Substitutions in a minibinder against an ArsR family regulator

Our target was a bacterial ArsR family transcriptional regulator.

The target sequence: MPTSEAVAYAELAVIDDPVVAAALLDPKRALVLSALQESGSATTVAAAIGLTRQQVNYHLRVLEAQGLAVEVGTRQRRGLTERVVRATARGYVVSPAVLGTLGADPRRMDRLSARYLIALAARVVREVAALMRAADGAGKQLPTLSLDTDLRFATPADRAAFTAELAESLRMLAAKYHDEGSPTGRWHRVLVAAYPKPPEEE

The starting binder: MEEVREEIEELAEKYDSYAEIIEASYDEDGDVEIVSVYVFYRDEEDAKRAFRAIVEFLESIGVKPPVILLPLID

Nothing here was measured; the structures and the effects on binding were all computed.

We began with binder proline 66 to valine, in a strand where the proline lay against the target's Leu33, Ser34 and Gln37. This variant's predicted affinity rose above that of the starting design, making it the incumbent, our best so far. Val66 exchanged target Gln37 for Tyr92 and formed a backbone hydrogen bond to Ser34. Valine probably suited the strand better, and it supplied the backbone NH that proline lacks.

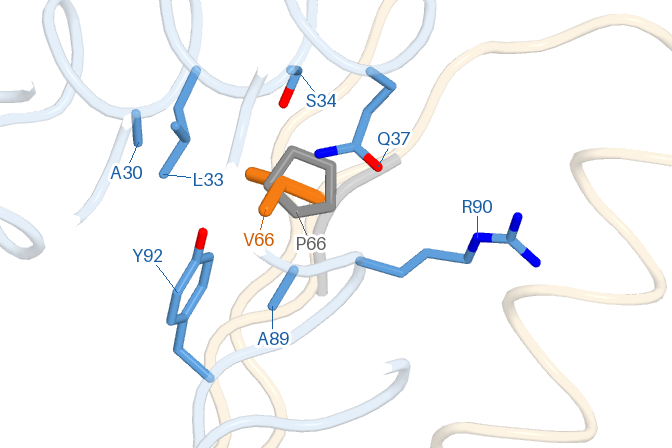
Proline 66 (gray, overlaid on the new pose) to valine (orange), with target residues including Leu33, Ser34 and Tyr92 in blue. The close-ups each come from a single predicted structure, whose polar contacts are dashed; the text counts only contacts that most of the models share.

Along that strand we changed leucine 70, which touched target Leu25 and Val94, to glutamine. Against the incumbent, the prediction was worse. Gln70 kept only Val94, suggesting that a polar amide was a poor match for this greasy patch.

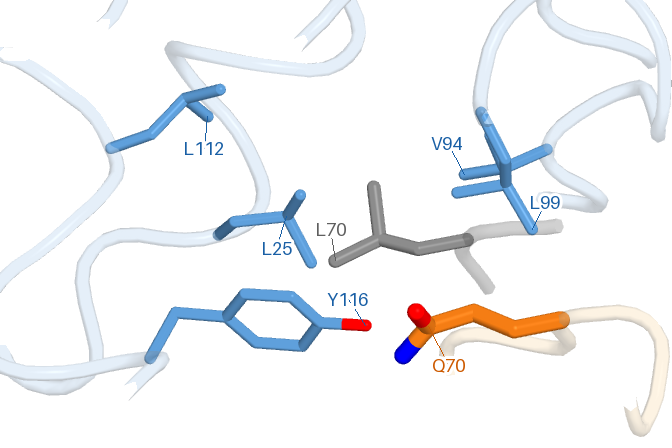
Leucine 70 to glutamine, near target Leu25 and Val94.

Glutamate 33 to lysine reversed a charge in a binder loop, at a position with no lasting target contact. As a result, predicted affinity was neither gained nor lost, and the incumbent stayed. The lysine found no partner either, which likely explained the indifference, although binder Lys48 now met target Leu12.

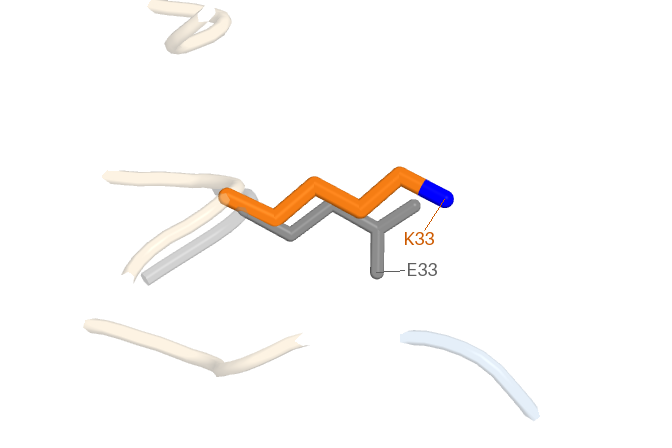
Glutamate 33 to lysine, with no target residue near enough to show.

Next we combined phenylalanine 51 to tyrosine, valine 66 to tyrosine and isoleucine 73 to phenylalanine. Phe51, on a helix, had rested against target Glu11, Leu12, Arg90 and Gly91; Val66 had held its place by Ser34; and Ile73, in a loop, had grazed target Leu99 and Met109. The variant's predicted affinity sank below the incumbent's. Tyr51 hydrogen-bonded to target Glu11 but left Arg90, Tyr66 lost the backbone bond to Ser34, and Phe73 settled on Leu99. The losses may have outweighed the gains, but no single substitution could be blamed.

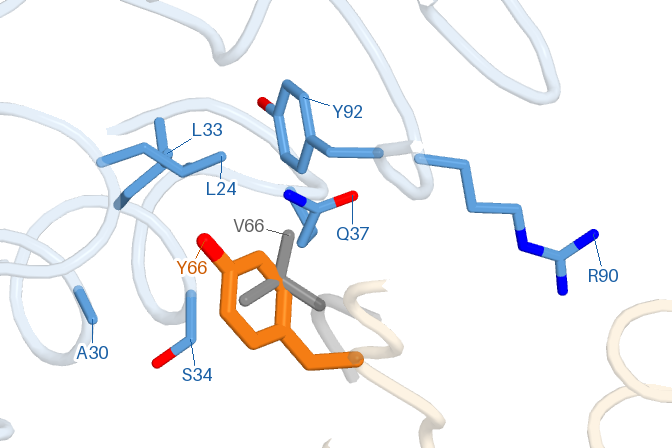
Valine 66 to tyrosine, among target Leu33, Ser34 and Tyr92.

Isoleucine 34 to serine altered a binder loop residue that covered target Leu31, Ser34 and Ala35. Beside the incumbent, it was modelled as far worse. The serine only brushed that surface, and binder Val35 and Val66 both lost their backbone bonds to target Ser34. The larger, branched side chain had probably helped seat the whole loop.

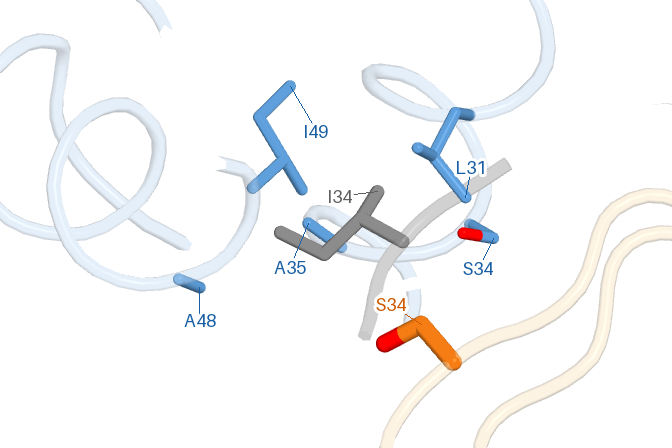
Isoleucine 34 to serine, facing target Leu31, Ser34 and Ala35.

Then came serine 25 to arginine, in a loop where the serine hydrogen-bonded to the backbone of target Ala48 and touched Ile49. The substitution cost predicted affinity. Arginine kept both interactions and also leaned on Ala48, so the contacts did not explain the loss.

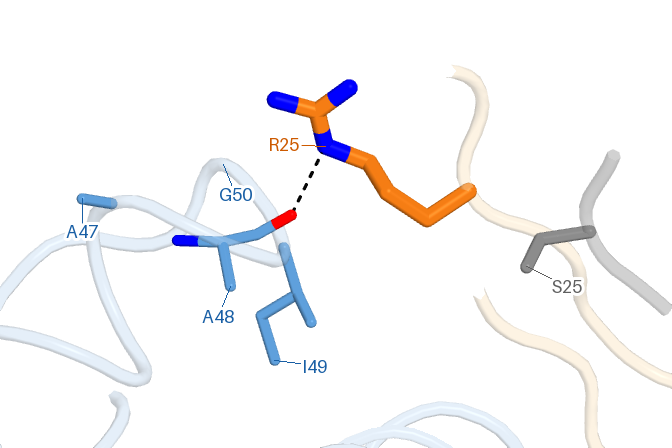
Serine 25 to arginine, beside target Ala48 and Ile49.

Arginine 42 to aspartate changed a loop residue that sat near target Arg123 and Arg189. Predicted affinity climbed above the incumbent's, and we carried Asp42 forward alongside Val66. The aspartate formed a salt bridge with target Arg123. Turning repulsion into attraction was the likely benefit, despite nearby target Glu127 and the loss of binder Tyr41's contacts.

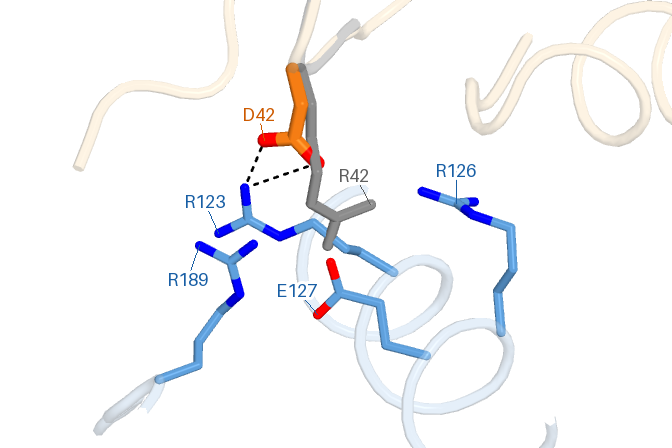
Arginine 42, overlaid on the new pose, to aspartate, with target Arg123, Arg126, Glu127 and Arg189.

We then took glutamate 23 to glycine. This loop glutamate touched target Pro27 and Leu31 and paired with Lys28. Relative to the incumbent, the computed result was worse. Glycine scarcely reached Leu31, the salt bridge vanished, and binder Glu20 lost its own bridge to target Arg115 as other contacts shifted. Lost charge pairing or a looser loop may have mattered in this setting.

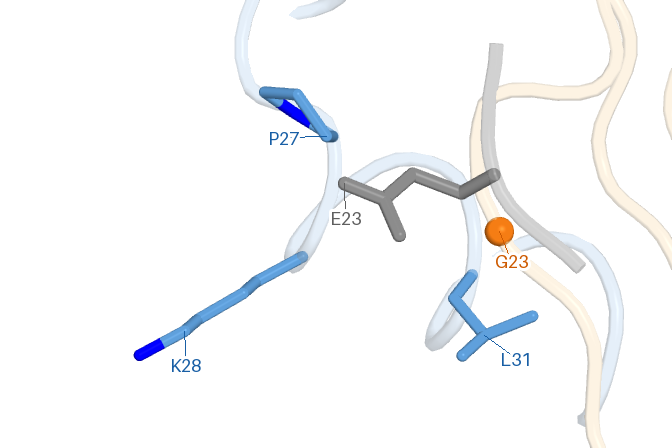
Glutamate 23 to glycine, near target Pro27, Lys28 and Leu31.

Phenylalanine 51 to alanine removed the ring lying against target Glu11, Leu12, Arg90 and Gly91. With it, a great deal of predicted affinity was lost. Alanine made no stable contact, and binder Leu69 also parted from target Leu12, suggesting that the ring supported the neighboring strand's packing.

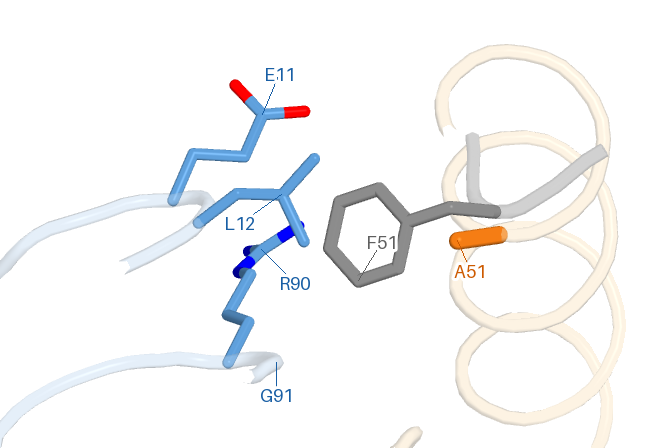
Phenylalanine 51 to alanine, with target Glu11, Leu12, Arg90 and Gly91.

What about phenylalanine 51 to valine, at that same patch? This variant's predicted affinity fell far below the incumbent's. Valine just skimmed target Leu12, and the same strand contacts disappeared. Apparently being hydrophobic was not enough without the ring's reach.

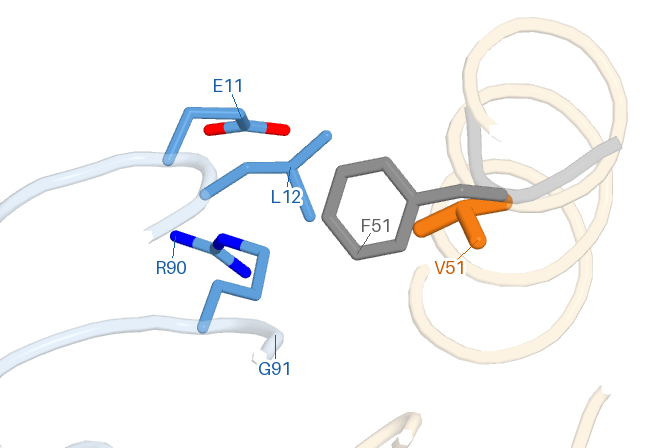
Phenylalanine 51 to valine, with target Glu11, Leu12, Arg90 and Gly91.

Another variant joined glutamate 20 to glutamine, serine 25 to asparagine and tyrosine 38 to phenylalanine. Glu20, on a strand, had paired with target Arg115, and Ser25 had met Ala48 and Ile49. Tyr38, on another strand, had touched target Leu25, Leu112 and Arg115 and hydrogen-bonded to Leu25's backbone. Against the incumbent, the prediction was much worse. Asn25 preserved its contacts, Gln20 traded the salt bridge for a bond to Arg115's backbone, and Phe38 kept its packing without the hydrogen bond. The missing charge or the missing hydroxyl could each have contributed.

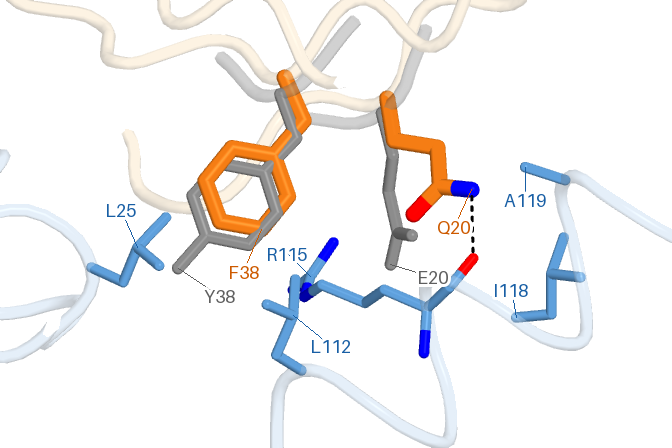
Tyrosine 38 to phenylalanine and glutamate 20 to glutamine, near target Leu25, Leu112 and Arg115.

We also tried tyrosine 26 to leucine, isoleucine 34 to threonine and tyrosine 38 to tryptophan together. Loop residue Tyr26 had grazed target Ala48, while Ile34 and Tyr38 held the patches around target Leu31 and Leu25. The combination brought no clear gain or loss in predicted affinity, and we set it aside. Leu26 stayed peripheral, Thr34 kept only target Ala35, and Trp38 packed as before without the hydrogen bond. Threonine's branching may have served where serine could not, or new contacts elsewhere may have compensated.

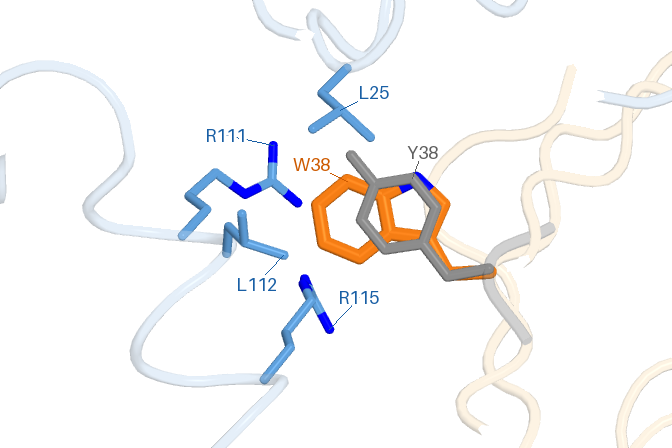
Tyrosine 38 to tryptophan, near target Leu25, Leu112 and Arg115.

Leucine 69 to lysine changed a strand residue that touched target Leu12 and Val93 and paired, backbone to backbone, with Tyr92 and Val94. Expected affinity dropped far below the incumbent's. The binder could not be placed reliably, so its new contacts were uncertain. Burying a charge among hydrophobic neighbors was a plausible cause.

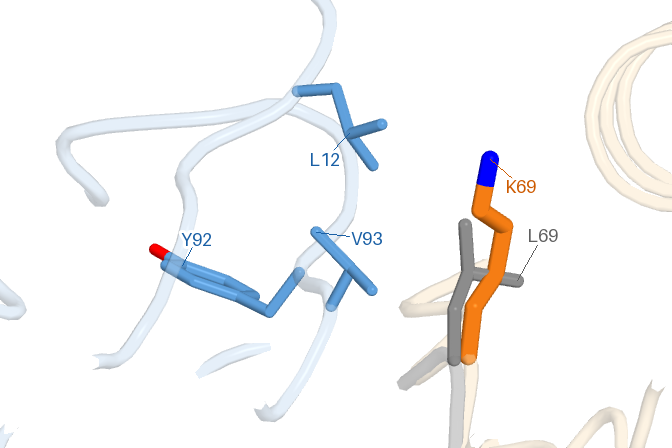
Leucine 69 to lysine, with target Leu12, Tyr92 and Val93.

Glutamate 20 to lysine reversed the charge that paired with target Arg115. The result was a large loss of modelled affinity. Lys20 held no lasting contact, and binder Asp16 and Tyr18 let go of target Arg126 and Ile118, respectively. This arginine-rich helix of the target probably repelled the lysine.

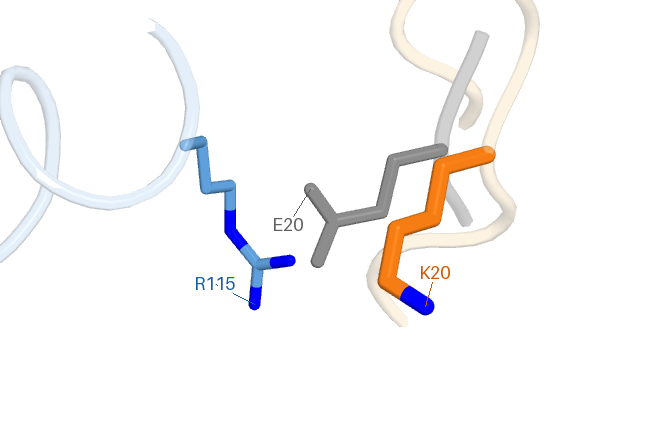
Glutamate 20 to lysine, with target Arg115.

Next came serine 36 to proline, proline 65 to threonine and valine 67 to threonine. In the loops, Ser36 had touched target Ala30, and Pro65 had brushed Ser34, Gln37 and Arg90; in the strand, Val67 had shared backbone bonds with target Arg90 and Tyr92. Compared with the incumbent, this variant was predicted to be better, and all three substitutions went forward. Pro36 added target Leu31, both threonines kept their predecessors' contacts, and binder Asp42 gained a bridge to target Arg126. This comparison alone could not divide the credit.

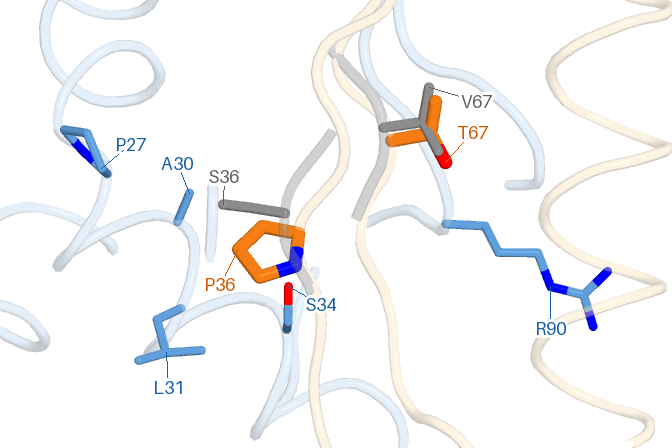
Serine 36 to proline and valine 67 to threonine, with target Ala30, Leu31 and Arg90.

We then returned threonine 65 to proline, where the threonine only skirted target Ser34, Gln37 and Arg90. Predicted affinity sank far below the new incumbent's, so Thr65 mattered in this background. The contacts did not say why: proline made the same light touches, and binder Lys64 even gained a bridge to target Glu38. Perhaps proline constrained the backbone entering the strand.

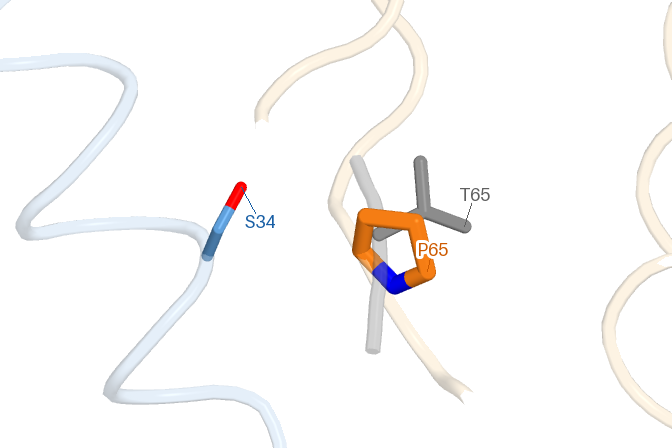
Threonine 65 to proline, beside target Ser34.

A set of loop substitutions followed: isoleucine 22 to valine, glutamate 23 to glycine and isoleucine 73 to serine. Ile22 had touched target Pro27; Glu23 had met Pro27 and Leu31 and paired with Lys28; and Ile73 had rested on Leu99, its backbone bonded to Tyr116. The prediction was about equivalent to the incumbent, which we kept. Val22 moved to target Arg115, Gly23 lost contact, and Ser73 exchanged Leu99 for a hydrogen bond to Arg123. Such gains may have offset the glycine, or Glu23 may have mattered less here.

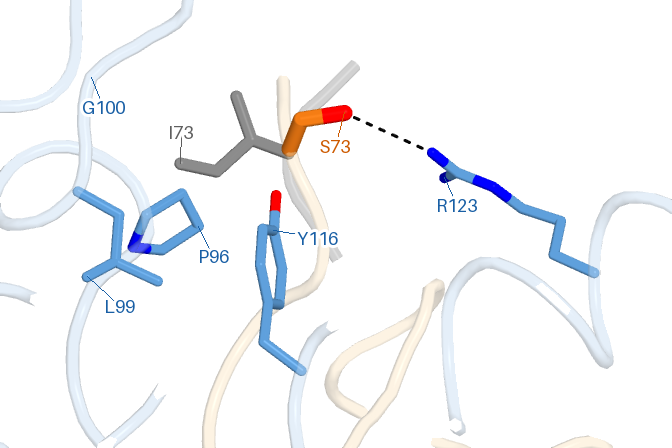
Isoleucine 73 to serine, near target Leu99, Tyr116 and Arg123.

We also combined proline 36 to alanine, threonine 67 to valine and isoleucine 73 to histidine. Pro36 had touched target Ala30 and Leu31, Thr67 had paired with Arg90 and Tyr92, and Ile73 had engaged Leu99 and Tyr116. As a result, predicted affinity hardly moved, and the incumbent stood. Ala36 and Val67 kept those contacts, while His73 left target Leu99 and added a backbone bond to Arg123. Neither Pro36 nor Thr67 therefore seemed essential.

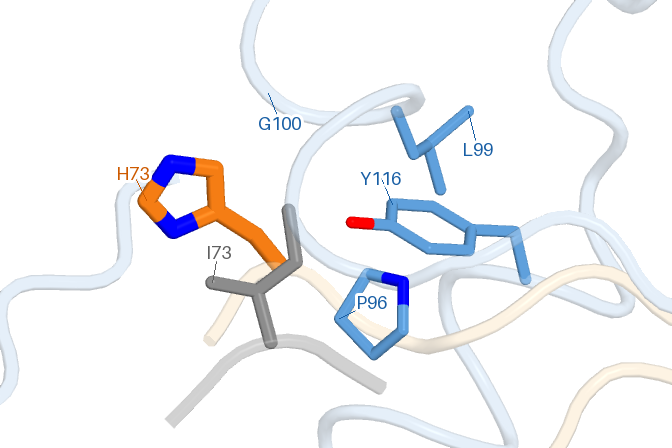
Isoleucine 73 to histidine, near target Pro96, Leu99 and Tyr116.

The best design overall carried Pro36, Asp42, Thr65, Val66 and Thr67. It was predicted to bind far better than the start, with a confidently modelled interface.

Its sequence: MEEVREEIEELAEKYDSYAEIIEASYDEDGDVEIVPVYVFYDDEEDAKRAFRAIVEFLESIGVKTVTILLPLID

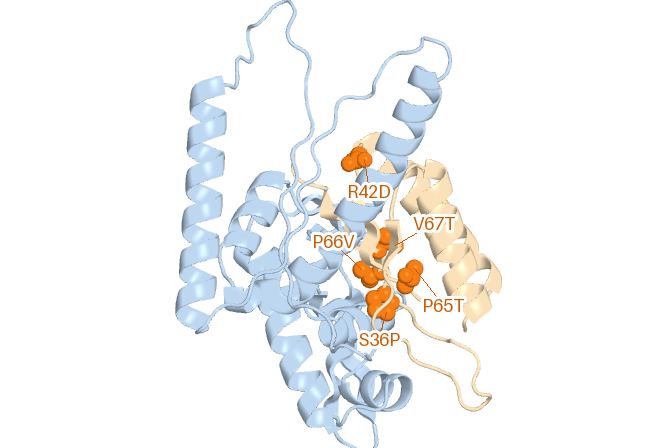
The final complex, with the target pale blue, the binder pale orange and the substituted side chains as orange spheres.

So what did this target want? The predictions favored a binder strand pairing with the target's backbone through positions 67 and 69, with valine at 66, leucines at 69 and 70, and threonine rather than proline at 65. Around it, they favored a large hydrophobic ring at 51 and a branched side chain, such as isoleucine, at 34. Facing the target's arginines, they favored acids at binder positions 20 and 42, while serine at 25 and, less consistently, glutamate at 23 were worth keeping. They argued against small side chains at 34 or 51, polar or charged replacements for the strand's leucines, and positive charge at 20 or 42.